# Design review: a nanobody against Pseudoalteromonas TraR

The starting design was a 113-residue nanobody modelled against the helices of the conjugal transfer protein TraR from Pseudoalteromonas. All structures and binding effects described here were computed, and none was measured.

Target sequence: MHHQKILNDEIAQVKLHILTMLSQSAYPAHQHLIKILNSTANNEWLDCAAQKLGPEYALLINRMTKLEAAVSQIEIGQYGYCCDCEEKISAKLLEQDPAIQRCTKCAS

Starting nanobody: DVQLVESGGGLVQPGGSLRLSCAASESISSNALMAWYRQGPGEQRELVAVILGSGSADYADSVKGRFTISRDNAKNMVYLLMSNLRPEDTAVYYCNRGGLDPWGQGTQVTVSS

Computed backbone of the complex, before any changes:
């Protein structure tokens, strides 16, 4: 529950940042994309954005990917385990980054 | 409107370090994403690092492992610690709240021998 709330709050922050960058763009296609994204279901939002957005958004898309993966791990009871070695990730690492995917050993 | 003032840039040799600071004129919400962008000569502004309200951070691949973003909400400050600087890091660096206007003047970082 605690991690899921934090993750959902971060998802909202990143979505807002992406939409804000689009709103500041001079490209008419980006203004149209805002409408598409605002009407897109939550479970399809990231895929739609990732398909349509260029490399200047890659940092934000990558963060969204980590965040949504972490929420999915909570839903299936796998949250907090390294995606490489399946060992438990330390509470300290999860406090520093709730979307962390790898333990210290596998991250290096 | 929140005004943002960047500082800490300068001339540094390759391999050197700099710490950029961003002072906000008003309290920044602890739920607000803050970011550093940079713009090289004749280039588009690119996103370099983000820090979320929780303190979680993420980075562009070109700076990962060399740059660290941090925030001090009590002081209304955002920082970018840059280490192992390279000539390609030469740019004007901007601090910004979620891509919103207004933008500050930026602070020039020049990496040159």
């Amino acid at each position: 529950m605690h991690h899921q709330k934090i993750l959902n709050d971060e998802i909202a922050q990143v979505k807002l940042h992406i939409l804000t960058m689009l709103s500041q763009s001079a490209y008419p296609a980006h203004q149209h994309l805002i409408k598409i994204l605002n009407s897109t279901a939550n479970n399809e939002w990231l895929d739609c954005a990732a398909q349509k957005l260029g490399p200047e958004y890659a940092l934000l898309i990558n963060r969204m990917t980590k965040l949504e993966a972490a929420v999915s791990q909570i839903e299936i009871g796998q949250y907090g385990y390294c995606c490489d070695c399946e060992e438990k990730i330390s509470a300290k690492l999860l406090e520093q980054d709730p979307a962390i995917q790898r333990c210290t050993k596998c991250a290096s | 409107d929140v005004q943002l003032v960047e500082s800490g840039g300068g001339l540094v040799q390759p391999g050197g370090s700099l710490r950029l600071s961003c002072a906000a004129s008003e309290s920044i919400s602890s739920n607000a994403l803050m970011a550093w962008y940079r713009q090289g000569p004749g280039e588009q502004r690119e996103l370099v690092a983000v820090i979320l309200g929780s303190g979680s951070a993420d980075y562009a691949d070109s700076v990962k492992g060399r740059f660290t973003i941090s925030r001090d909400n009590a002081k209304n400050m955002v920082y970018l610690l840059m280490s192992n600087l390279r000539p390609e890091d030469t740019a004007v660096y901007y601090c910004n709240r979620g891509g919103l206007d207004p933008w500050g003047q930026g602070t020039q970082v020049t990496v040159s021998s």

Residues are numbered sequentially along each chain, not by an antibody scheme. In the nanobody's CDR1, Leu33 lay against target Gln13, Val14 and His17, while framework Tyr37 hydrogen-bonded to that histidine. Binder Leu47 and Val50 covered target Leu59. In CDR2, Leu52 rested on target Glu10, Gln13 and Arg63, Ser54 and Ser56 hydrogen-bonded to Glu10, and Asp58 formed salt bridges with Arg63 and Lys66. The backbones of binder Asn31 and Gly53 bonded to target Gln13, and Leu100 in CDR3 touched target Thr20.

## 1. Leu100 and Asp101

With proline in place of Leu100 and lysine in place of Asp101 in CDR3, the mutant was predicted to bind more tightly than the starting design. Proline gave up leucine's contact with target Thr20, and lysine, like aspartate, only grazed target Gln24. Binder Tyr37 gained packing against target Met21. Neither substitution could be credited alone, and both were carried forward.

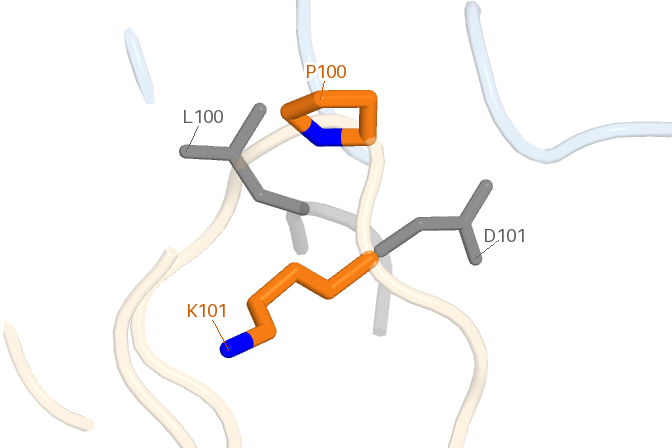
Proline and lysine in place of Leu100 and Asp101, with old side chains gray, new ones orange and no target residue (blue in other close-ups) near enough to draw. Throughout, dashed lines are the polar contacts of just the one model drawn; only those that persist from model to model count as bonds in the text.

## 2. Ser54

Relative to the best design so far, asparagine in place of Ser54 in CDR2 sharply lowered predicted affinity. Serine had hydrogen-bonded to target Glu10, and the mutant could not be placed reliably. A short hydroxyl may fit beside that carboxylate where a longer amide cannot. Serine stayed.

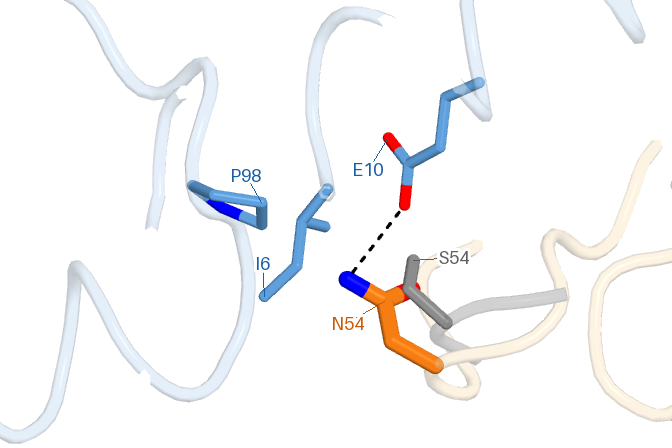
Asparagine in place of Ser54, with target Ile6, Glu10 and Pro98.

## 3. Gly53

Once tyrosine was introduced in place of Gly53 in CDR2, the modelled interaction weakened. Glycine's backbone bond to target Gln13 disappeared, and the ring found no lasting partner. Binder Ser56 lost target Glu10 and binder Asp58 lost its bridge to target Lys66, which new backbone bonds from binder Leu33 and Arg97 apparently did not offset. The turn probably needed glycine's small size or flexibility, and it was retained.

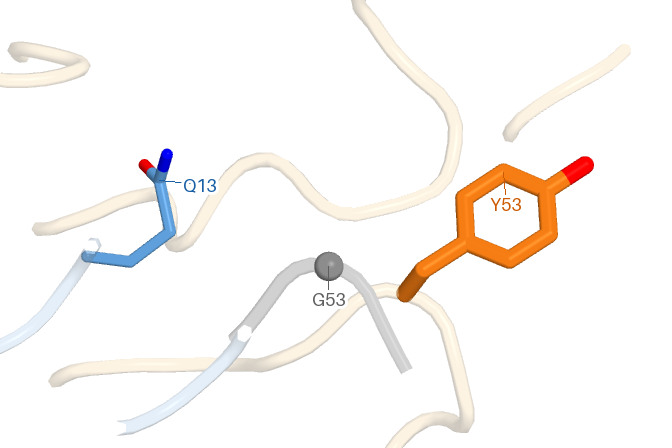
Tyrosine in place of Gly53, with target Gln13.

## 4. Ser56

The predicted affinity with glutamate in place of Ser56 in CDR2 trailed that of the best design so far. Serine had hydrogen-bonded to target Glu10 and the backbone of target Gln96, whereas glutamate sat near the like charge of target Asp97. The pose shifted, and binder Gly53 and Ser54 lost their bonds too. Repulsion from this acidic patch was a plausible cause, and the substitution was dropped.

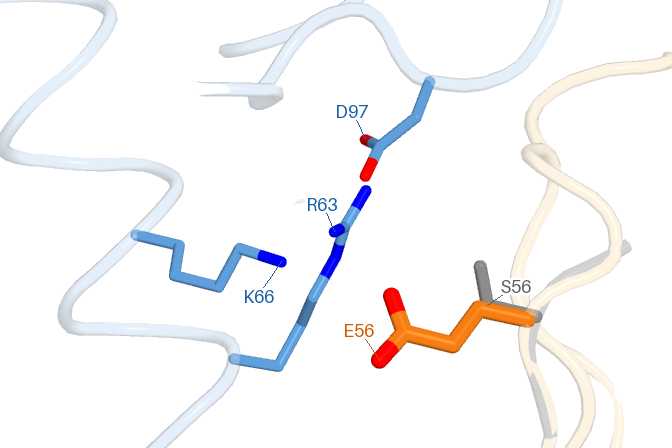
Glutamate in place of Ser56, with target Arg63, Lys66 and Asp97.

## 5. Pro100

According to the model, alanine in place of Pro100 in CDR3 probably enhanced recognition of the target. Proline had made no lasting contact, and alanine only brushed target Thr20 and Gln24. However, the backbone of binder Gly99 switched its hydrogen bond from target Gln24 to His17, and binder Lys101 settled against Gln24. Removing proline's rigid ring may have let the loop seat better. Alanine was carried forward.

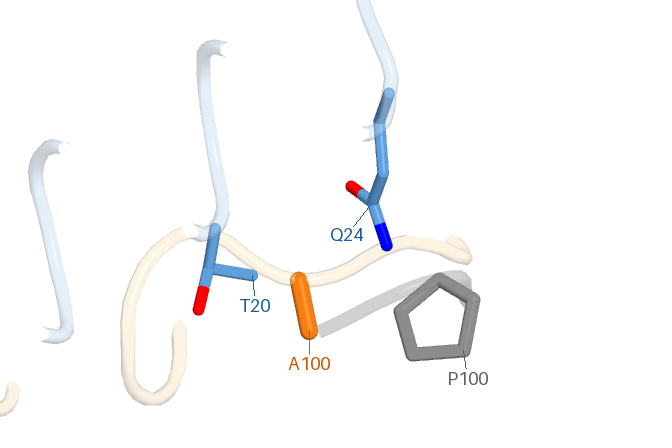
Alanine in place of Pro100, with target Thr20 and Gln24.

## 6. Leu33 and Asp58

With isoleucine in place of both Leu33 in CDR1 and Asp58 in CDR2, predicted affinity fell steeply. No dependable pose emerged. The pair altered the side chain covering target Gln13, Val14 and His17 and removed the charge facing target Arg63 and Lys66. The blame could not be divided, and neither was kept.

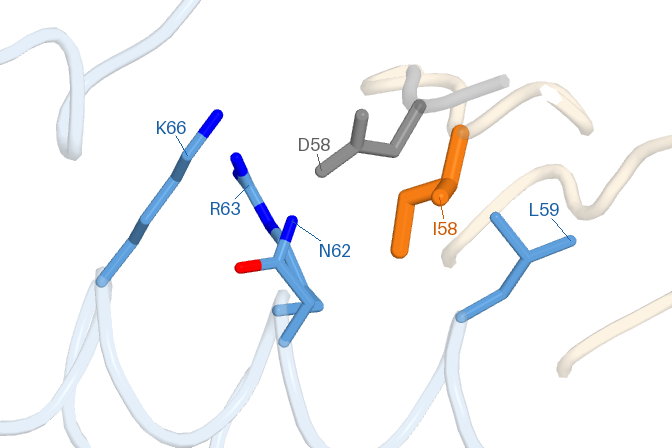
Isoleucine in place of Asp58, with target Leu59, Asn62, Arg63 and Lys66.

## 7. Gly99

The mutant with asparagine in place of Gly99 in CDR3 was predicted to bind far more loosely than the best design so far. Glycine's backbone bond to target His17 gave way to faint contact with target Thr20 and Gln24, and binder Lys101 lost its backbone bond to Gln24. A side chain here probably disturbed the loop's close approach, so glycine remained.

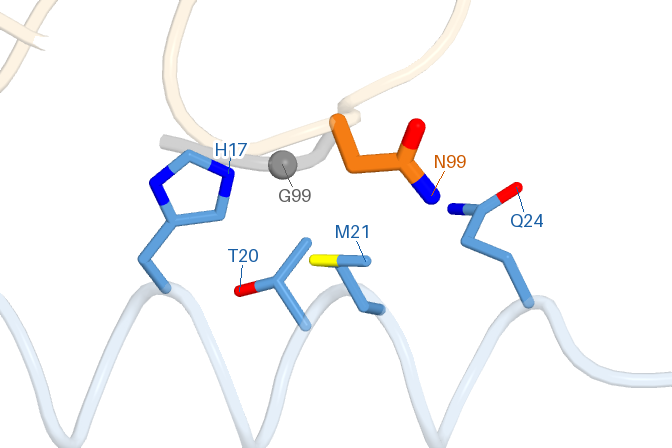
Asparagine in place of Gly99, with target His17, Thr20, Met21 and Gln24.

## 8. Asp58

Against the best design so far, serine in place of Asp58 in CDR2 greatly reduced computed affinity. Serine leaned on target Leu59 but could not reproduce the salt bridges to target Arg63 and Lys66. That basic patch appeared to need a negative partner, and aspartate was retained.

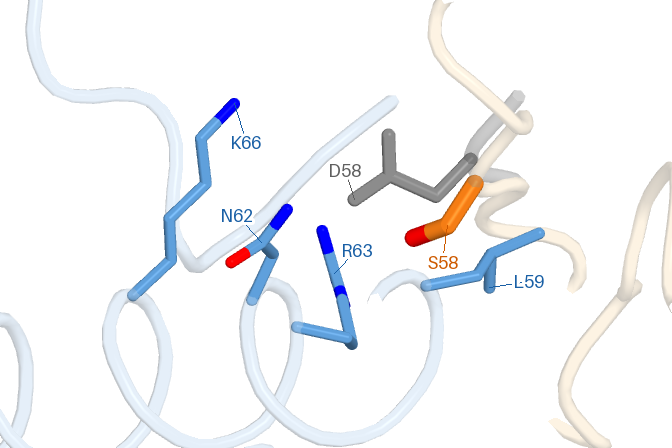
Serine in place of Asp58, with target Leu59, Asn62, Arg63 and Lys66.

## 9. Gly98

When tyrosine stood in place of Gly98 in CDR3, the predicted interaction weakened greatly. Glycine had skimmed target Leu16, His17 and Thr20. The ring made contact with His17, but binder Gly99 lost its bond to that residue and binder Lys101 came away from target Gln24. The added bulk seemed to displace the loop, and it was not kept.

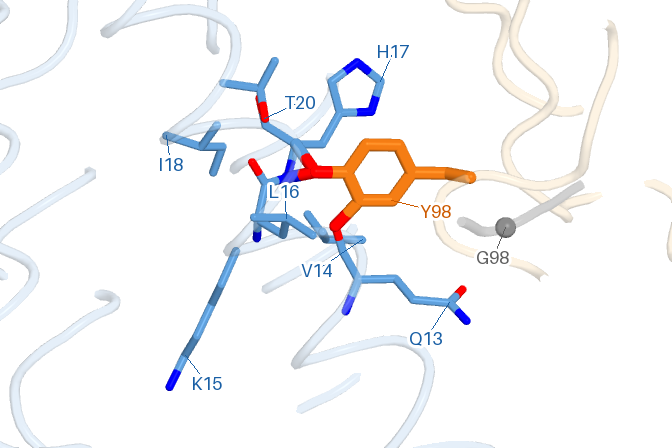
Tyrosine in place of Gly98, with the target stretch from Gln13 to Ile18 and Thr20.

## 10. Gly99

Threonine in place of Gly99 gave a modelled affinity below that of the best design so far. The residue's backbone bonded to target Gln24 instead of His17. Binder Gly98 gained a backbone bond to target Thr20, while binder Lys101 stopped packing against Gln24. As with asparagine, losing the His17 bond may have been the cost. Glycine stayed.

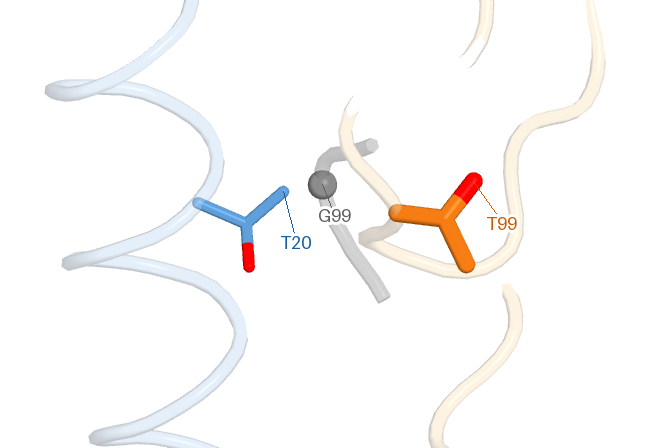
Threonine in place of Gly99, with target Thr20.

## 11. Leu33

In the model, asparagine in place of Leu33 in CDR1 probably left recognition of the target intact. Leucine had covered target Gln13, Val14 and His17. Asparagine lost Val14 but still lay against Gln13, and it hydrogen-bonded to His17 and the Gln13 backbone. Polar bonds from a similarly sized side chain seemed to compensate for lost hydrophobic contact. With no gain, leucine was retained.

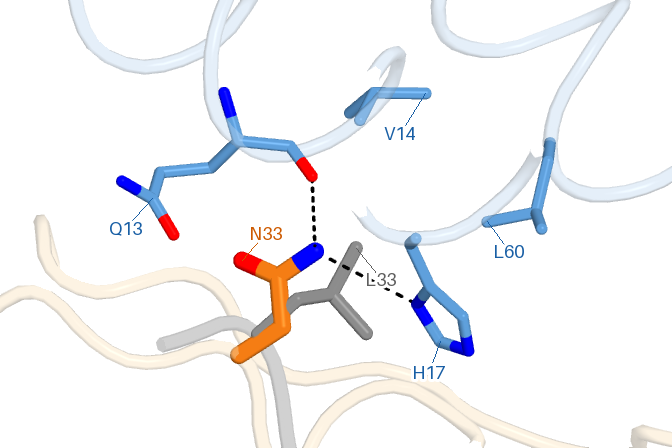
Asparagine in place of Leu33, with target Gln13, Val14, His17 and Leu60.

## 12. Leu33 and Ser56

With arginine in place of Leu33 in CDR1 and histidine in place of Ser56 in CDR2, affinity was expected to drop heavily. The mutant had no reliable placement. Both side chains grew, one against the target helix around Val14 and the other where serine had bonded to target Glu10. Crowding at either site could have been responsible, and both were discarded.

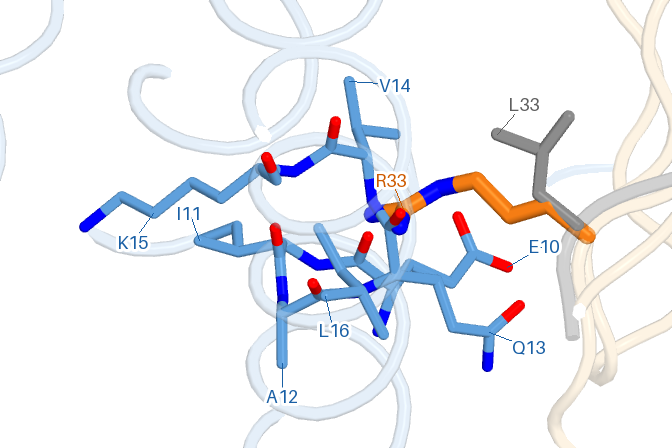
Arginine in place of Leu33, laid onto the earlier pose, with the target stretch from Glu10 to Leu16.

## 13. Tyr59

The mutant with aspartate in place of Tyr59 in CDR2 was predicted to bind more tightly than the best design so far. Old and new residues alike only grazed target Leu59, so the contacts did not explain the gain. Aspartate was carried forward.

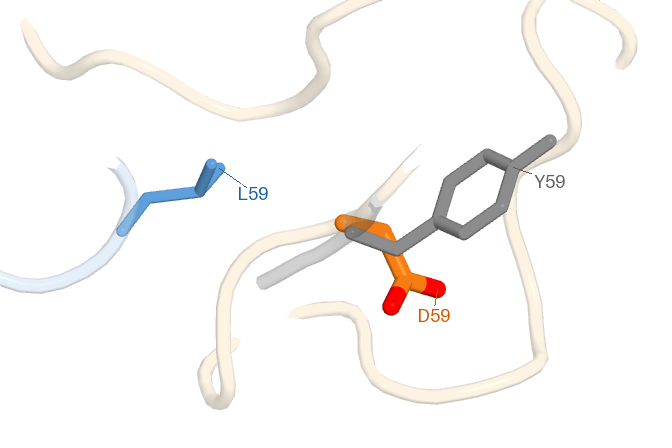
Aspartate in place of binder Tyr59, with target Leu59.

## 14. Ala32

Measured against the best design so far in the model, valine in place of Ala32 in CDR1 raised predicted affinity. Both residues made only marginal contact with target Gln13. Valine may have steadied the loop beside binder Leu33, although the contacts offered no evidence for this. It was carried forward.

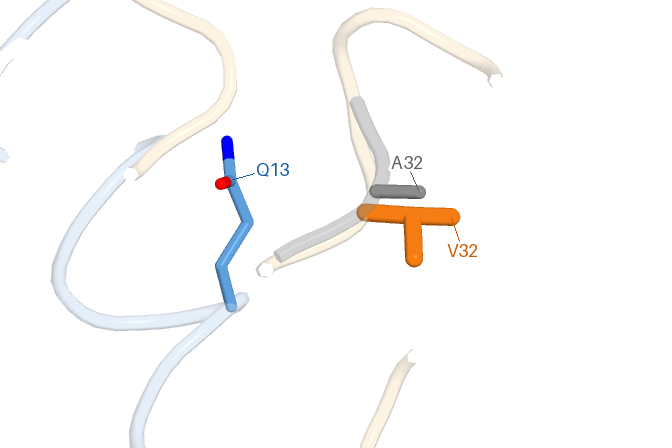
Valine in place of Ala32, with target Gln13.

## 15. Gly99

Once tryptophan was put in place of Gly99, the computed interaction weakened. It spread across target Thr20, Met21 and Gln24 and made a backbone bond to Gln24, but the bond to target His17 again vanished. Binder Tyr37 also left target Met21, and binder Ser56 lost target Glu10. The extra surface apparently did not repay these losses, and glycine remained.

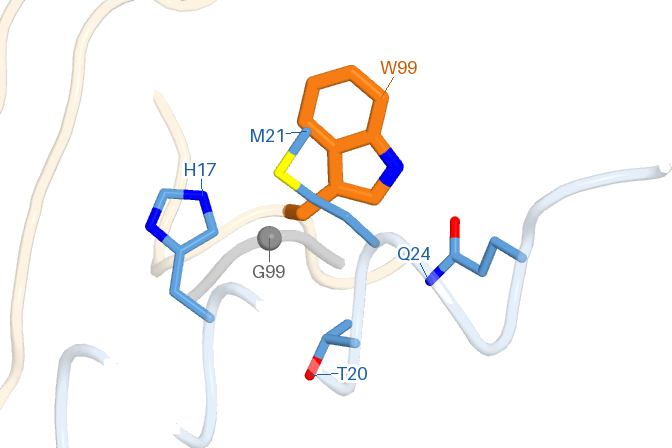
Tryptophan in place of Gly99, with target His17, Thr20, Met21 and Gln24.

## 16. Leu52

The affinity predicted with asparagine in place of Leu52 in CDR2 fell far short of the best design so far. Leucine had rested against target Glu10 and Gln13. Asparagine hydrogen-bonded to Glu10 but left Gln13, and binder Gly53 and Ser54 lost their own bonds to these residues. Leucine's nonpolar packing probably positioned the whole turn, and it was kept.

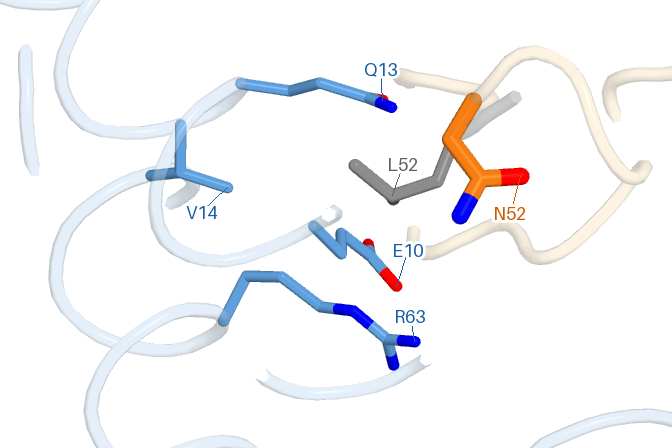
Asparagine in place of Leu52, with target Glu10, Gln13, Val14 and Arg63.

## 17. Leu33

By the model's account, phenylalanine in place of Leu33 probably impaired recognition severely. The ring kept target Gln13 and His17 but exchanged Val14 for Leu16. Binder Asp58 lost its bridge to target Arg63, and binder Gly99 its bond to His17. Since asparagine had been tolerated, size and shape seemed more important here than hydrophobicity. Leucine stayed.

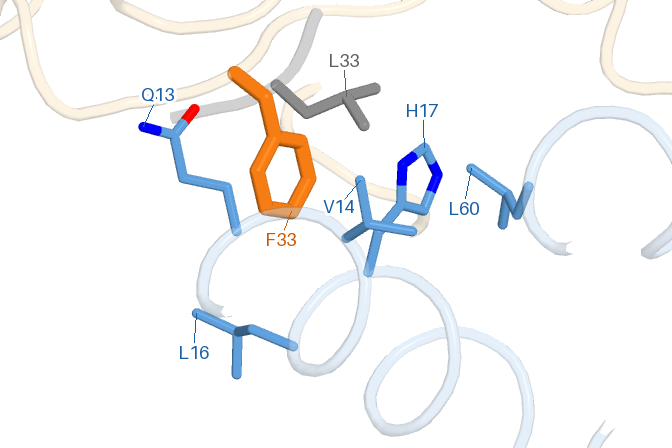
Phenylalanine in place of Leu33, with target Gln13, Val14, Leu16, His17 and Leu60.

## 18. Asp58

With serine in place of Asp58, now alongside binder Val32 and Asp59, predicted affinity again decreased sharply. The salt bridges to target Arg63 and Lys66 gave way to glancing contact with target Leu59 and Arg63. The new aspartate next door evidently could not stand in, and Asp58 was retained.

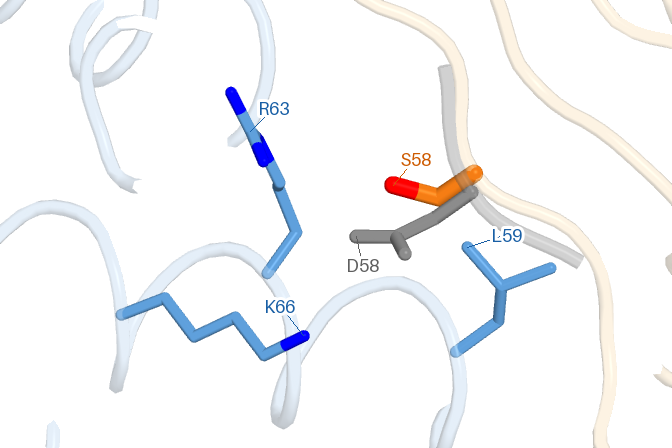
Serine in place of Asp58, with target Leu59, Arg63 and Lys66.

## 19. Asn31

The mutant with isoleucine in place of Asn31 in CDR1 was predicted to bind much more loosely than the best design so far. It yielded no trustworthy pose, although asparagine had by then only brushed target Gln13. The contacts did not account for the loss, which may have reflected a change in loop shape. Asparagine stayed.

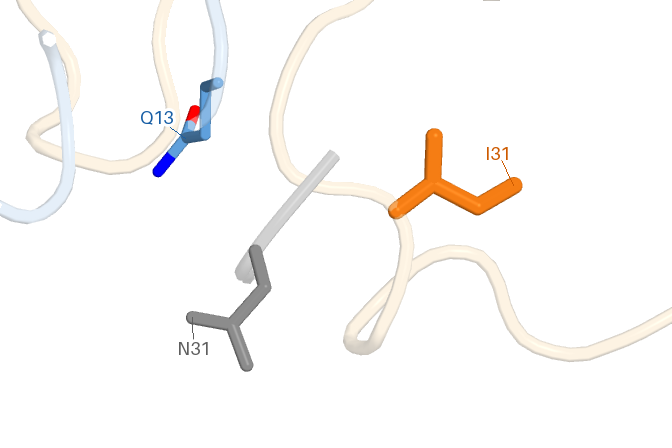
Isoleucine in place of Asn31, laid onto the earlier pose, with target Gln13.

## What the predictions favor

The best design overall was mutant 14, which differed from the start at Val32, Asp59, Ala100 and Lys101. It was predicted to bind far better, with a confidently modelled interface.

Final nanobody: DVQLVESGGGLVQPGGSLRLSCAASESISSNVLMAWYRQGPGEQRELVAVILGSGSADDADSVKGRFTISRDNAKNMVYLLMSNLRPEDTAVYYCNRGGAKPWGQGTQVTVSS

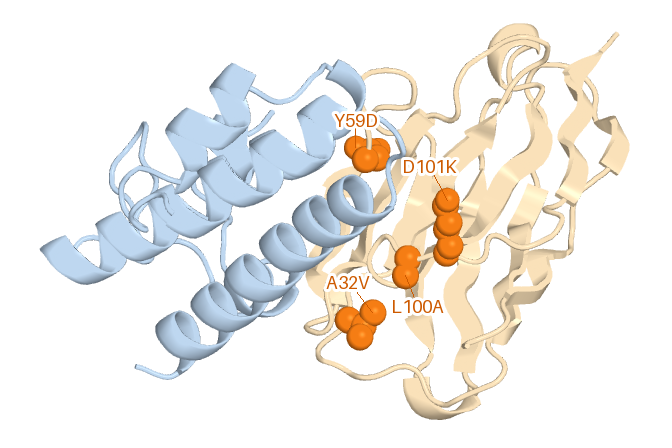
The final complex, with the target pale blue, the binder pale orange and side chains that differ from the start as orange spheres.

The gains came from the edges of the interface, while no substitution at its centre improved predicted binding. The predictions favored binder Asp58 opposite target Arg63 and Lys66, small hydroxyls at binder 54 and 56 for target Glu10, and leucine at binder 52 against target Glu10 and Gln13. Binder position 33 suited a medium-sized side chain, leucine or asparagine, facing target Gln13 and His17. Binder Tyr37 met target His17 and Met21, and binder Leu47 and Val50 covered target Leu59, though these three were never varied.

Glycine was favored at binder 53 and 99, whose backbones bonded to target Gln13 and His17, and at 98. Alanine was preferred to proline at binder 100, with Lys101 lying against target Gln24. The predictions argued against adding side chains at those glycines, neutralizing Asp58, placing an acid at 56 near target Asp97, or introducing phenylalanine at 33, asparagine at 52 or 54, or isoleucine at 31.